# Fitting an antibody to a peptidase C51 domain

A surface that mixes exposed hydrocarbon with backbone groups and a carboxylate poses a double problem: a binder must cover the greasy patches while replacing the hydrogen bonds that the polar groups made with water. An antibody Fv faced such a surface on a peptidase C51 domain-containing protein from Sphingomonadaceae. All structures and binding outcomes described here were computed, and none was measured.

Target sequence: MTTASLAWMTYALQLIGLREVPGPGNSAVIAGWLKGLKAWWFDDATPWCGVFVGHVLQKAGFALPKHWYRAKGWLDWGRACQPAYGAVCILDRDGGGHVFFVMKVSKNFVWGVGGNQGDKVCEAKFDRARVLGFRWPATLALPTALVLIADGGGALSRNEA

Starting Fv: VH: QVQLVQSGAEVKKPGASVKVSCKASGYTSTNSFANWMRQAPGQGLEWMGWIYISGGVTTYADKFQGRVTFTLDTSISTAYMELSRLRSDDTAVYYCARASEGTPNTIFGYWGQGTLVTVSS VL: DVVMTQSPLSLPVTLGQPASISCRSSQSLVDSFGLTFLHWYLQKPGQSPQLLIYLADTRDSGVPDRFSGSGSGTDFTLKISRVEAEDVGVYYCMQAFDLPYTFGQGTKLEIK

Modelled complex:
Amino acid sequence: MTTASLAWMTYALQLIGLREVPGPGNSAVIAGWLKGLKAWWFDDATPWCGVFVGHVLQKAGFALPKHWYRAKGWLDWGRACQPAYGAVCILDRDGGGHVFFVMKVSKNFVWGVGGNQGDKVCEAKFDRARVLGFRWPATLALPTALVLIADGGGALSRNEA
Amino acid sequence: QVQLVQSGAEVKKPGASVKVSCKASGYTSTNSFANWMRQAPGQGLEWMGWIYISGGVTTYADKFQGRVTFTLDTSISTAYMELSRLRSDDTAVYYCARASEGTPNTIFGYWGQGTLVTVSS
Amino acid sequence: DVVMTQSPLSLPVTLGQPASISCRSSQSLVDSFGLTFLHWYLQKPGQSPQLLIYLADTRDSGVPDRFSGSGSGTDFTLKISRVEAEDVGVYYCMQAFDLPYTFGQGTKLEIK
Repeated sequence: MTTASLAWMTYALQLIGLREVPGPGNSAVIAGWLKGLKAWWFDDATPWCGVFVGHVLQKAGFALPKHWYRAKGWLDWGRACQPAYGAVCILDRDGGGHVFFVMKVSKNFVWGVGGNQGDKVCEAKFDRARVLGFRWPATLALPTALVLIADGGGALSRNEA
Repeated sequence: QVQLVQSGAEVKKPGASVKVSCKASGYTSTNSFANWMRQAPGQGLEWMGWIYISGGVTTYADKFQGRVTFTLDTSISTAYMELSRLRSDDTAVYYCARASEGTPNTIFGYWGQGTLVTVSS
Repeated sequence: DVVMTQSPLSLPVTLGQPASISCRSSQSLVDSFGLTFLHWYLQKPGQSPQLLIYLADTRDSGVPDRFSGSGSGTDFTLKISRVEAEDVGVYYCMQAFDLPYTFGQGTKLEIK
């Protein structure tokens, strides 16, 4: 069985393990992302999940939505799609949202790699009831939907932005 | 403490396959990659590709595409590299490596001890 | 593929003196957000490689402060301010900016 490699997913996956918090290198990395995106020196509380997704997609050559720095700003990016490997997933959350790249999906859950998931870039599991949408790059053909896996797996993430 | 322990040295004939194992201990995150490198005698290092531990997404360097396969047995925390259709210039020490905690997965902070594979007729 | 070129390939150094190793990439290793995907490894005789410096200038945990990395874009330098006997081995730069990841040819440091 062959899993197709997507350029932006390769970029996202190589950043897994990067942490926001302690150690001089991690803070400099996130600050570098904000500087490169020419935003964010105005709001210390801004969640960086949108920054991570924006960084990865810009590196892969895609245009960003107007409000890429906000998770829900991704709801108008690209094209709506079914759950698919590499799709941008937007979740509802009190006071905002969360945004990440889809890895796998079950009947009740979605797994994805994103920024600020437990203060780091990692794969985490989320309740599908929170999903507001799945988005795909406007310049690419719509993807084949993921085959559902069993609901088993690790703890649900509730510490993200 | 993290350790990566690889399987022992192997001697193979041209045309055969070899499967090298890399068992991780003390590494609890599934949000990581097993990277594979090789080093021919007296030569430098060459990256062969990676496998993502959670779900098994693979990336192979083009040079090895079609001859190398990475697999996982997560029940025993072990990654595998299988190289097929071996030839004499595949003689090398094969290494697995993984990222240090708190760093991107491109930064190989942990290395296995290496597995010498000798291909001779 | 990104080509990594190290200089010198052989570096005899008097104990206690400084050493400097150059690494040049065929393309910039700095992404549009300021991350520099250049890492340095040391392979001591008979051992596996070990990480020294990552992201061009950050020392890995436990690496002595006599080691430093610097550089930008395509030109990178590893410096040892005062070479010690345990520094003997082959030094490799590696780029992780673009696939496939590639290493320089190595610089063999020896005490003369």

Binder residues are marked HC (heavy chain) or LC (light chain), and unmarked residues belong to the target. Numbering is sequential along each chain.

At the start, the heavy chain covered helical T10, L13 and Q14, the loop residue I16, and E123 on a strand. The light chain reached Q14 and a helical patch around W33, L37 and H55. Each step changed the parent, the best design up to that point, and was compared with it.

## Step 1: HC W50→S / LC F37→S / LC A96→Y

HC W50 in CDR-H2 rested on T10. LC F37 grazed Q14, L15 and K59, and LC A96 grazed Q14. With these changes, predicted affinity was far lower, and the parent stayed. No reliable binding arrangement emerged. Removing aromatic surface or crowding Q14 with tyrosine could each have been responsible.

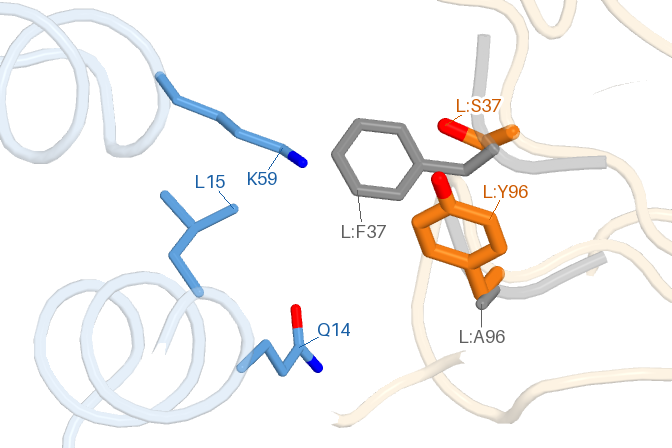
LC F37→S / LC A96→Y near target Q14, L15 and K59, with old side chains gray, new ones orange and target residues blue. These views use one predicted model apiece and draw its polar contacts as dashes; only those that persist from model to model count as bonds in the text.

## Step 2: HC N31→R / HC F33→Y

In CDR-H1, HC N31 lay against I16, C122 and E123 and hydrogen-bonded to the E123 backbone, while HC F33 covered L13. The predicted effect was strongly negative, and both changes were dropped. The Fv could not be placed with confidence. Arginine may have been too long for the asparagine's niche, although the added tyrosine hydroxyl could also have interfered.

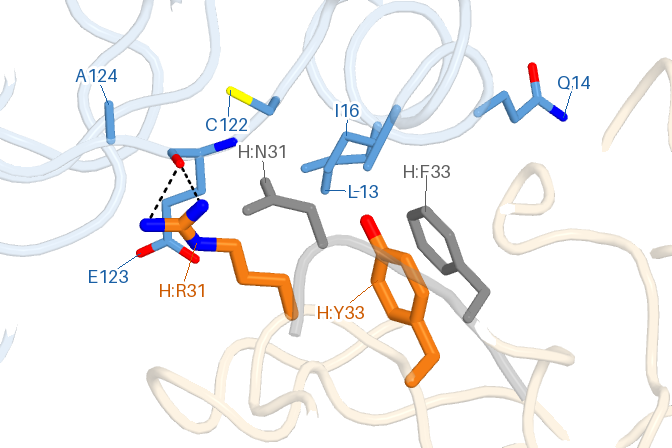
HC N31→R / HC F33→Y with target L13, I16, C122 and E123.

## Step 3: HC G102→D

HC G102 in CDR-H3 only brushed G17 and R19. Aspartate left predicted affinity about the same and was not kept. It formed a salt bridge with K120, while LC F33 lost contact with Q58. The new ion pair perhaps only repaid the cost of stripping water from its charges.

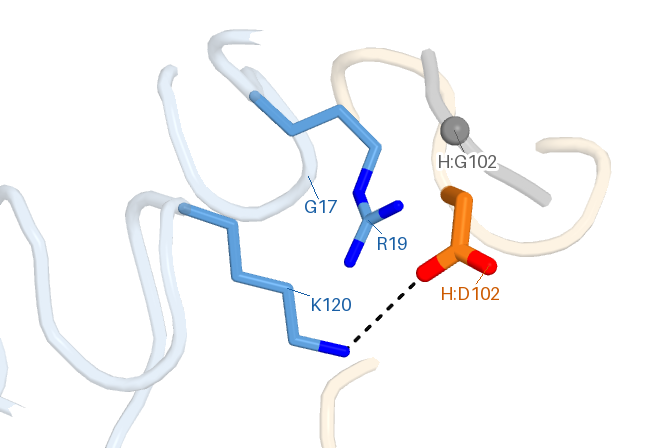
HC G102→D with target G17, R19 and K120.

## Step 4: HC N31→Q

This change added a methylene to the amide side chain that touched I16, C122 and E123. Predicted affinity was higher, and the variant became the parent.

Glutamine gave up C122 but retained the packing against I16 and E123 and the bond to the E123 backbone. Elsewhere, LC D31 met H55 and the LC F97 backbone bonded to K59, while HC N105 lost its side-chain bond to I16 and LC F33 left G36 and Q58. The longer reach probably let the Fv settle differently while preserving its hold on the strand.

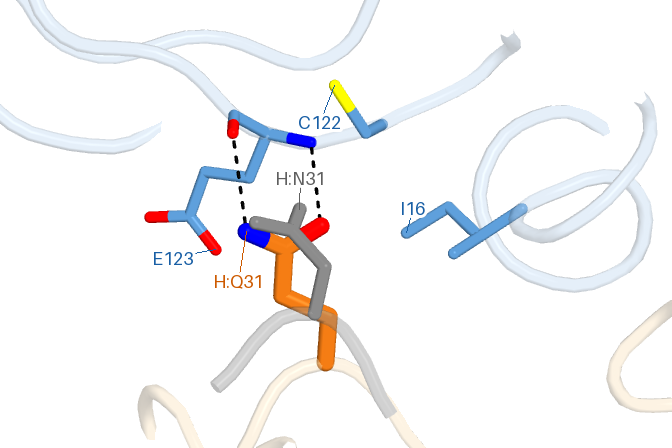
HC N31→Q with target I16, C122 and E123.

## Step 5: HC F33→H / HC A99→S / HC S100→V

HC F33 sat on L13, whereas HC A99 and HC S100 in CDR-H3 had no lasting target contact. The predicted effect was neutral, so the parent stood. Histidine still met L13, the other new residues stayed clear of the target, and small gains and losses appeared elsewhere. A smaller ring was apparently tolerable beside L13.

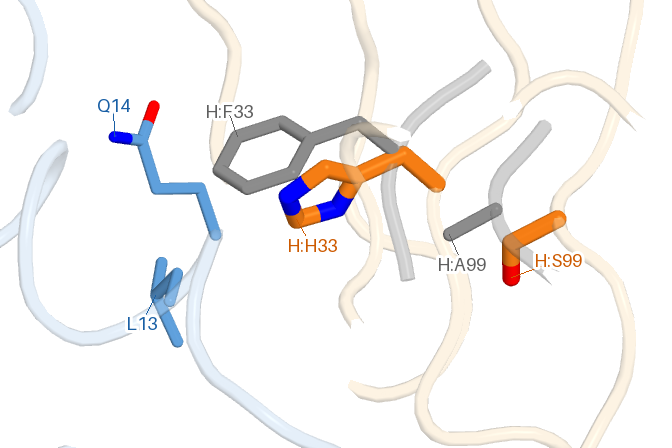
HC F33→H / HC A99→S with target L13 and Q14.

## Step 6: HC Q31→K

Lysine replaced the glutamine that leaned on I16 and bonded to the E123 backbone. Predicted affinity was much lower, and glutamine stayed. No dependable complex was obtained. The nearby glutamate might seem to invite a cation, but the existing bond was to its backbone, which a neutral amide probably suited better than a strongly hydrated ammonium group.

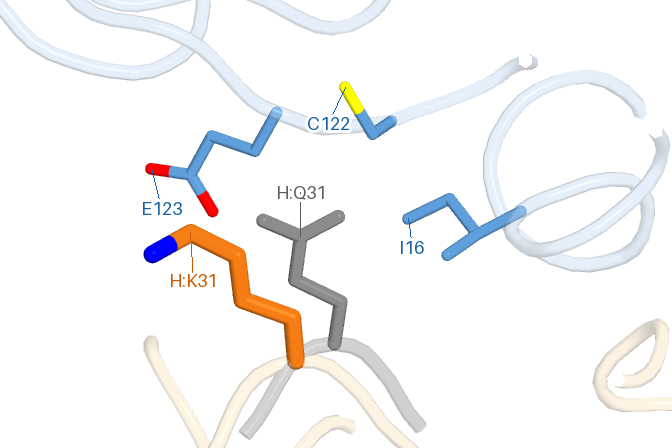
HC Q31→K with target I16, C122 and E123.

## Step 7: HC Q31→Y

The same glutamine, lodged against I16 and E123, became tyrosine. The change had a large negative predicted effect and was discarded. The model found no convincing way to seat the Fv. A rigid phenol was probably too bulky to put its hydroxyl where the amide had bonded.

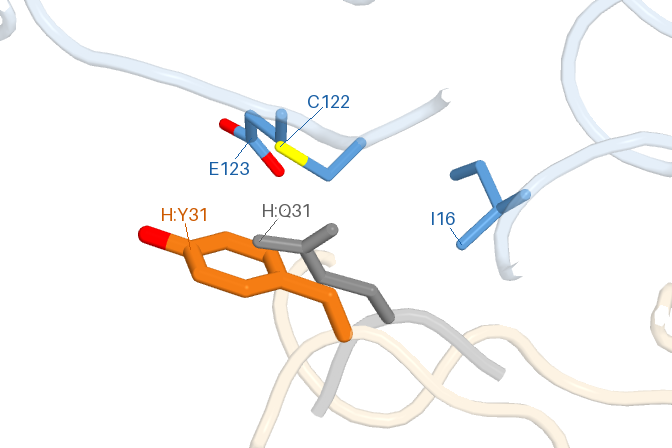
HC Q31→Y with target I16, C122 and E123.

## Step 8: HC T106→K

HC T106 in CDR-H3 lay against Q14. With lysine there, predicted affinity was lower, and threonine was retained. Lysine still touched Q14, but LC F37 lost its contact with L15 and LC F97 its backbone bond to K59. The long, charged side chain may have disturbed the seating of the light chain.

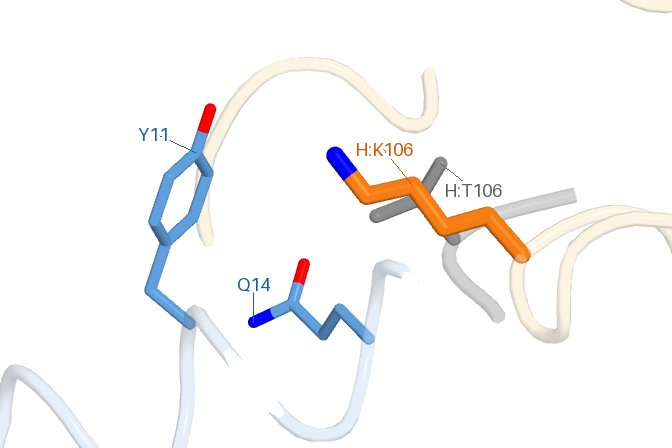
HC T106→K with target Y11 and Q14.

## Step 9: LC Y54→Q / LC F97→L / LC Y101→L

The framework residue LC Y54 skimmed N26. In CDR-L3, LC F97 bonded through its backbone to K59, and LC Y101 both touched and hydrogen-bonded to Q14. The combined predicted effect was strongly negative, and the parent remained.

The Fv shifted. LC Q54 and LC L101 made no steady contact, and LC L97 only grazed Q14 and K59. The LC A96 backbone picked up Q14, but contacts with T10, L15 and H55 were lost. Removal of the tyrosine that held Q14 was a plausible cause, though it was not tested alone.

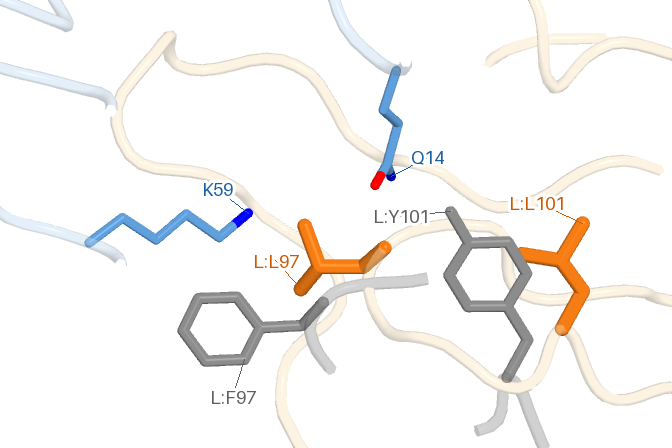
LC F97→L / LC Y101→L with target Q14 and K59.

## Step 10: HC Q31→A

Alanine cut the side chain that spanned I16 and E123 back to a methyl group. Predicted affinity was lower, and the change was set aside. Alanine still touched I16 but no longer engaged E123, and contacts made by HC N105, LC D31 and LC F37 lapsed. The loss was milder than with lysine or tyrosine, suggesting that underfilling this niche cost less than forcing charge or bulk into it.

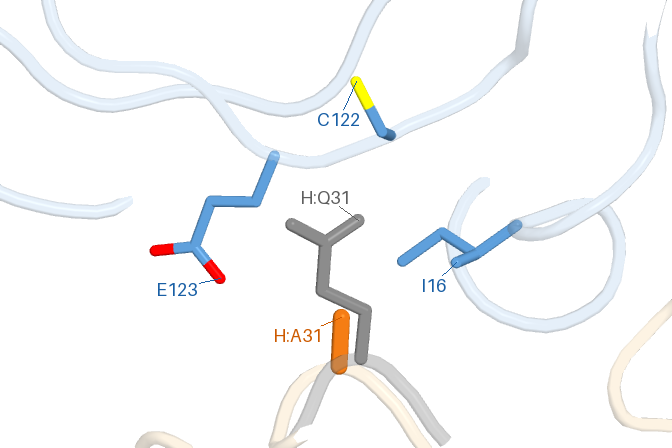
HC Q31→A with target I16, C122 and E123.

## Step 11: HC T103→L

HC T103 in CDR-H3 made glancing contact with I16 and G17. Predicted affinity was essentially unchanged with leucine, and the parent was kept. Leucine touched the same residues just as lightly, so its extra hydrocarbon presumably found little to cover.

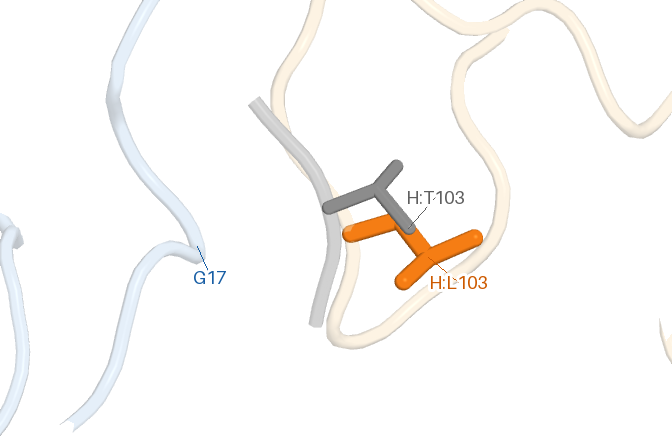
HC T103→L with target G17.

## Step 12: HC Q31→Y / HC T103→N

Tyrosine again replaced the amide bonded to the E123 backbone, now with asparagine for the threonine that skirted I16 and G17. Predicted affinity was far lower, and neither change survived. The complex had no well-defined arrangement. Tyrosine alone had produced a similar loss, so it was the likely cause, and asparagine offered no rescue.

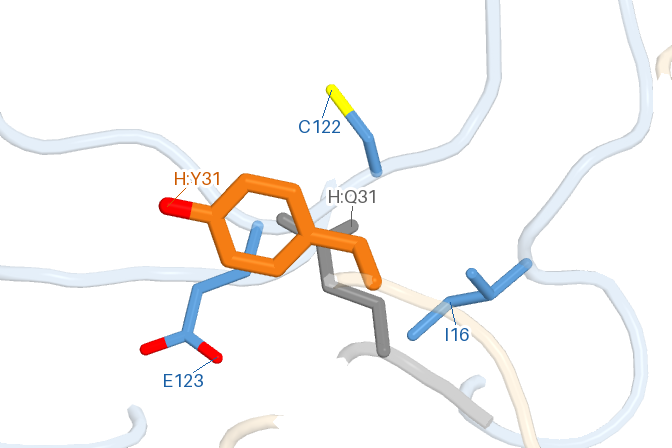
HC Q31→Y with target I16, C122 and E123.

## Step 13: HC Y52→H / HC S54→E

In CDR-H2, HC Y52 covered L13, I16 and M103, and both it and HC S54 hydrogen-bonded to E123. The predicted effect was sharply negative, leaving the parent in place. No trustworthy binding geometry resulted. Glutamate probably repelled E123, and histidine offered less hydrophobic surface, but their contributions could not be separated.

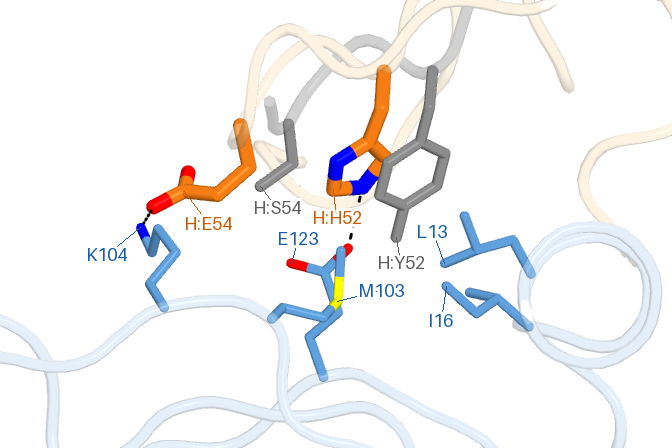
HC Y52→H / HC S54→E with target L13, I16, M103 and E123.

## Step 14: HC G55→A / LC V30→L / LC F33→L

HC G55 in CDR-H2 scarcely reached M1. In CDR-L1, LC V30 had no steady contact, while LC F33 lay on L37, V51 and H55. The predicted effect was positive, and all three changes passed into the new parent.

LC L33 nestled against W33, L37 and H55, HC A55 brushed M103, and LC L30 remained off the target. A flexible, branched leucine may have fitted the helical patch better than a flat ring, although the other changes could have helped by shaping their loops.

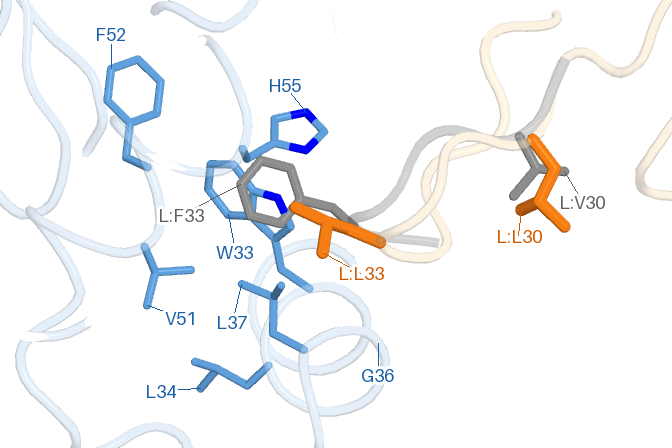
LC F33→L / LC V30→L with target W33, L37, V51 and H55.

## Step 15: HC F33→L / HC S54→R

In this parent, HC F33 rested on L13 and Q14, and HC S54 hydrogen-bonded to E123. Predicted affinity was higher with the pair of changes, and both were kept.

HC R54 lay along E123 and formed a salt bridge with it, despite the like charge of nearby K104. HC L33 preserved the ring's contacts. HC W50 left Q14 and, with HC V57, closed onto L13, while HC T59 bonded to T10. Charge pairing and closer packing around L13 were both plausible contributors, and neither change was isolated.

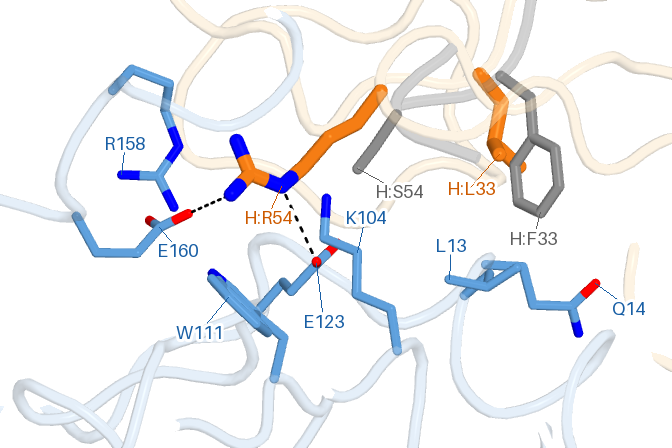
HC S54→R / HC F33→L with target L13, Q14, K104 and E123.

## The resulting design

The best design carried HC N31→Q / HC F33→L / HC S54→R / HC G55→A / LC V30→L / LC F33→L. Its predicted affinity was far higher than that of the starting Fv, and its interface was modelled with confidence.

Final Fv: VH: QVQLVQSGAEVKKPGASVKVSCKASGYTSTQSLANWMRQAPGQGLEWMGWIYIRAGVTTYADKFQGRVTFTLDTSISTAYMELSRLRSDDTAVYYCARASEGTPNTIFGYWGQGTLVTVSS VL: DVVMTQSPLSLPVTLGQPASISCRSSQSLLDSLGLTFLHWYLQKPGQSPQLLIYLADTRDSGVPDRFSGSGSGTDFTLKISRVEAEDVGVYYCMQAFDLPYTFGQGTKLEIK

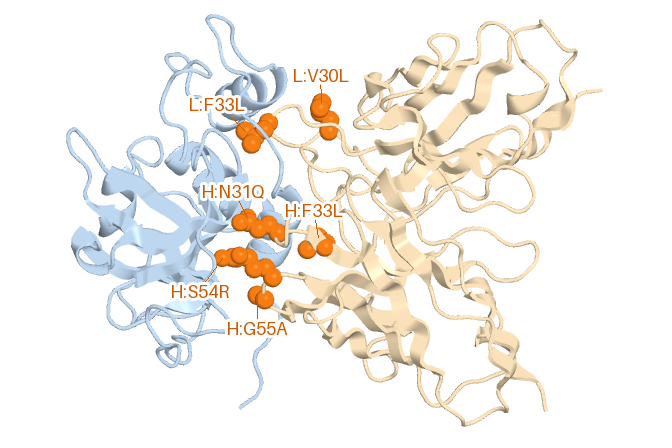
The whole final complex, with the target pale blue, the binder pale orange and side chains that differ from the start as orange spheres.

## What the site asked of a binder

The predictions most clearly favored a neutral amide at HC 31, lying against I16 and bonding to the E123 backbone. Glutamine surpassed asparagine, alanine fell short of glutamine, and lysine and tyrosine were strongly disfavored, as was the design with arginine.

The side chain of E123 was best served in a design with tyrosine at HC 52 and arginine at HC 54. Leucine suited both HC 33, against L13, and LC 33, against W33, L37 and H55. These preferences came from combined changes and were therefore less certain.

Around Q14, the favored designs retained tyrosine at LC 101, threonine at HC 106, and the aromatic residues HC W50 and LC F37. HC N105 bonded to the target backbone there but was never varied.

The predictions argued against lysine at HC 106 and against combinations that stripped those aromatics or set an acid beside E123. Adding a salt bridge at HC 102 or hydrocarbon at HC 103, on the fringe of the site, brought no predicted benefit.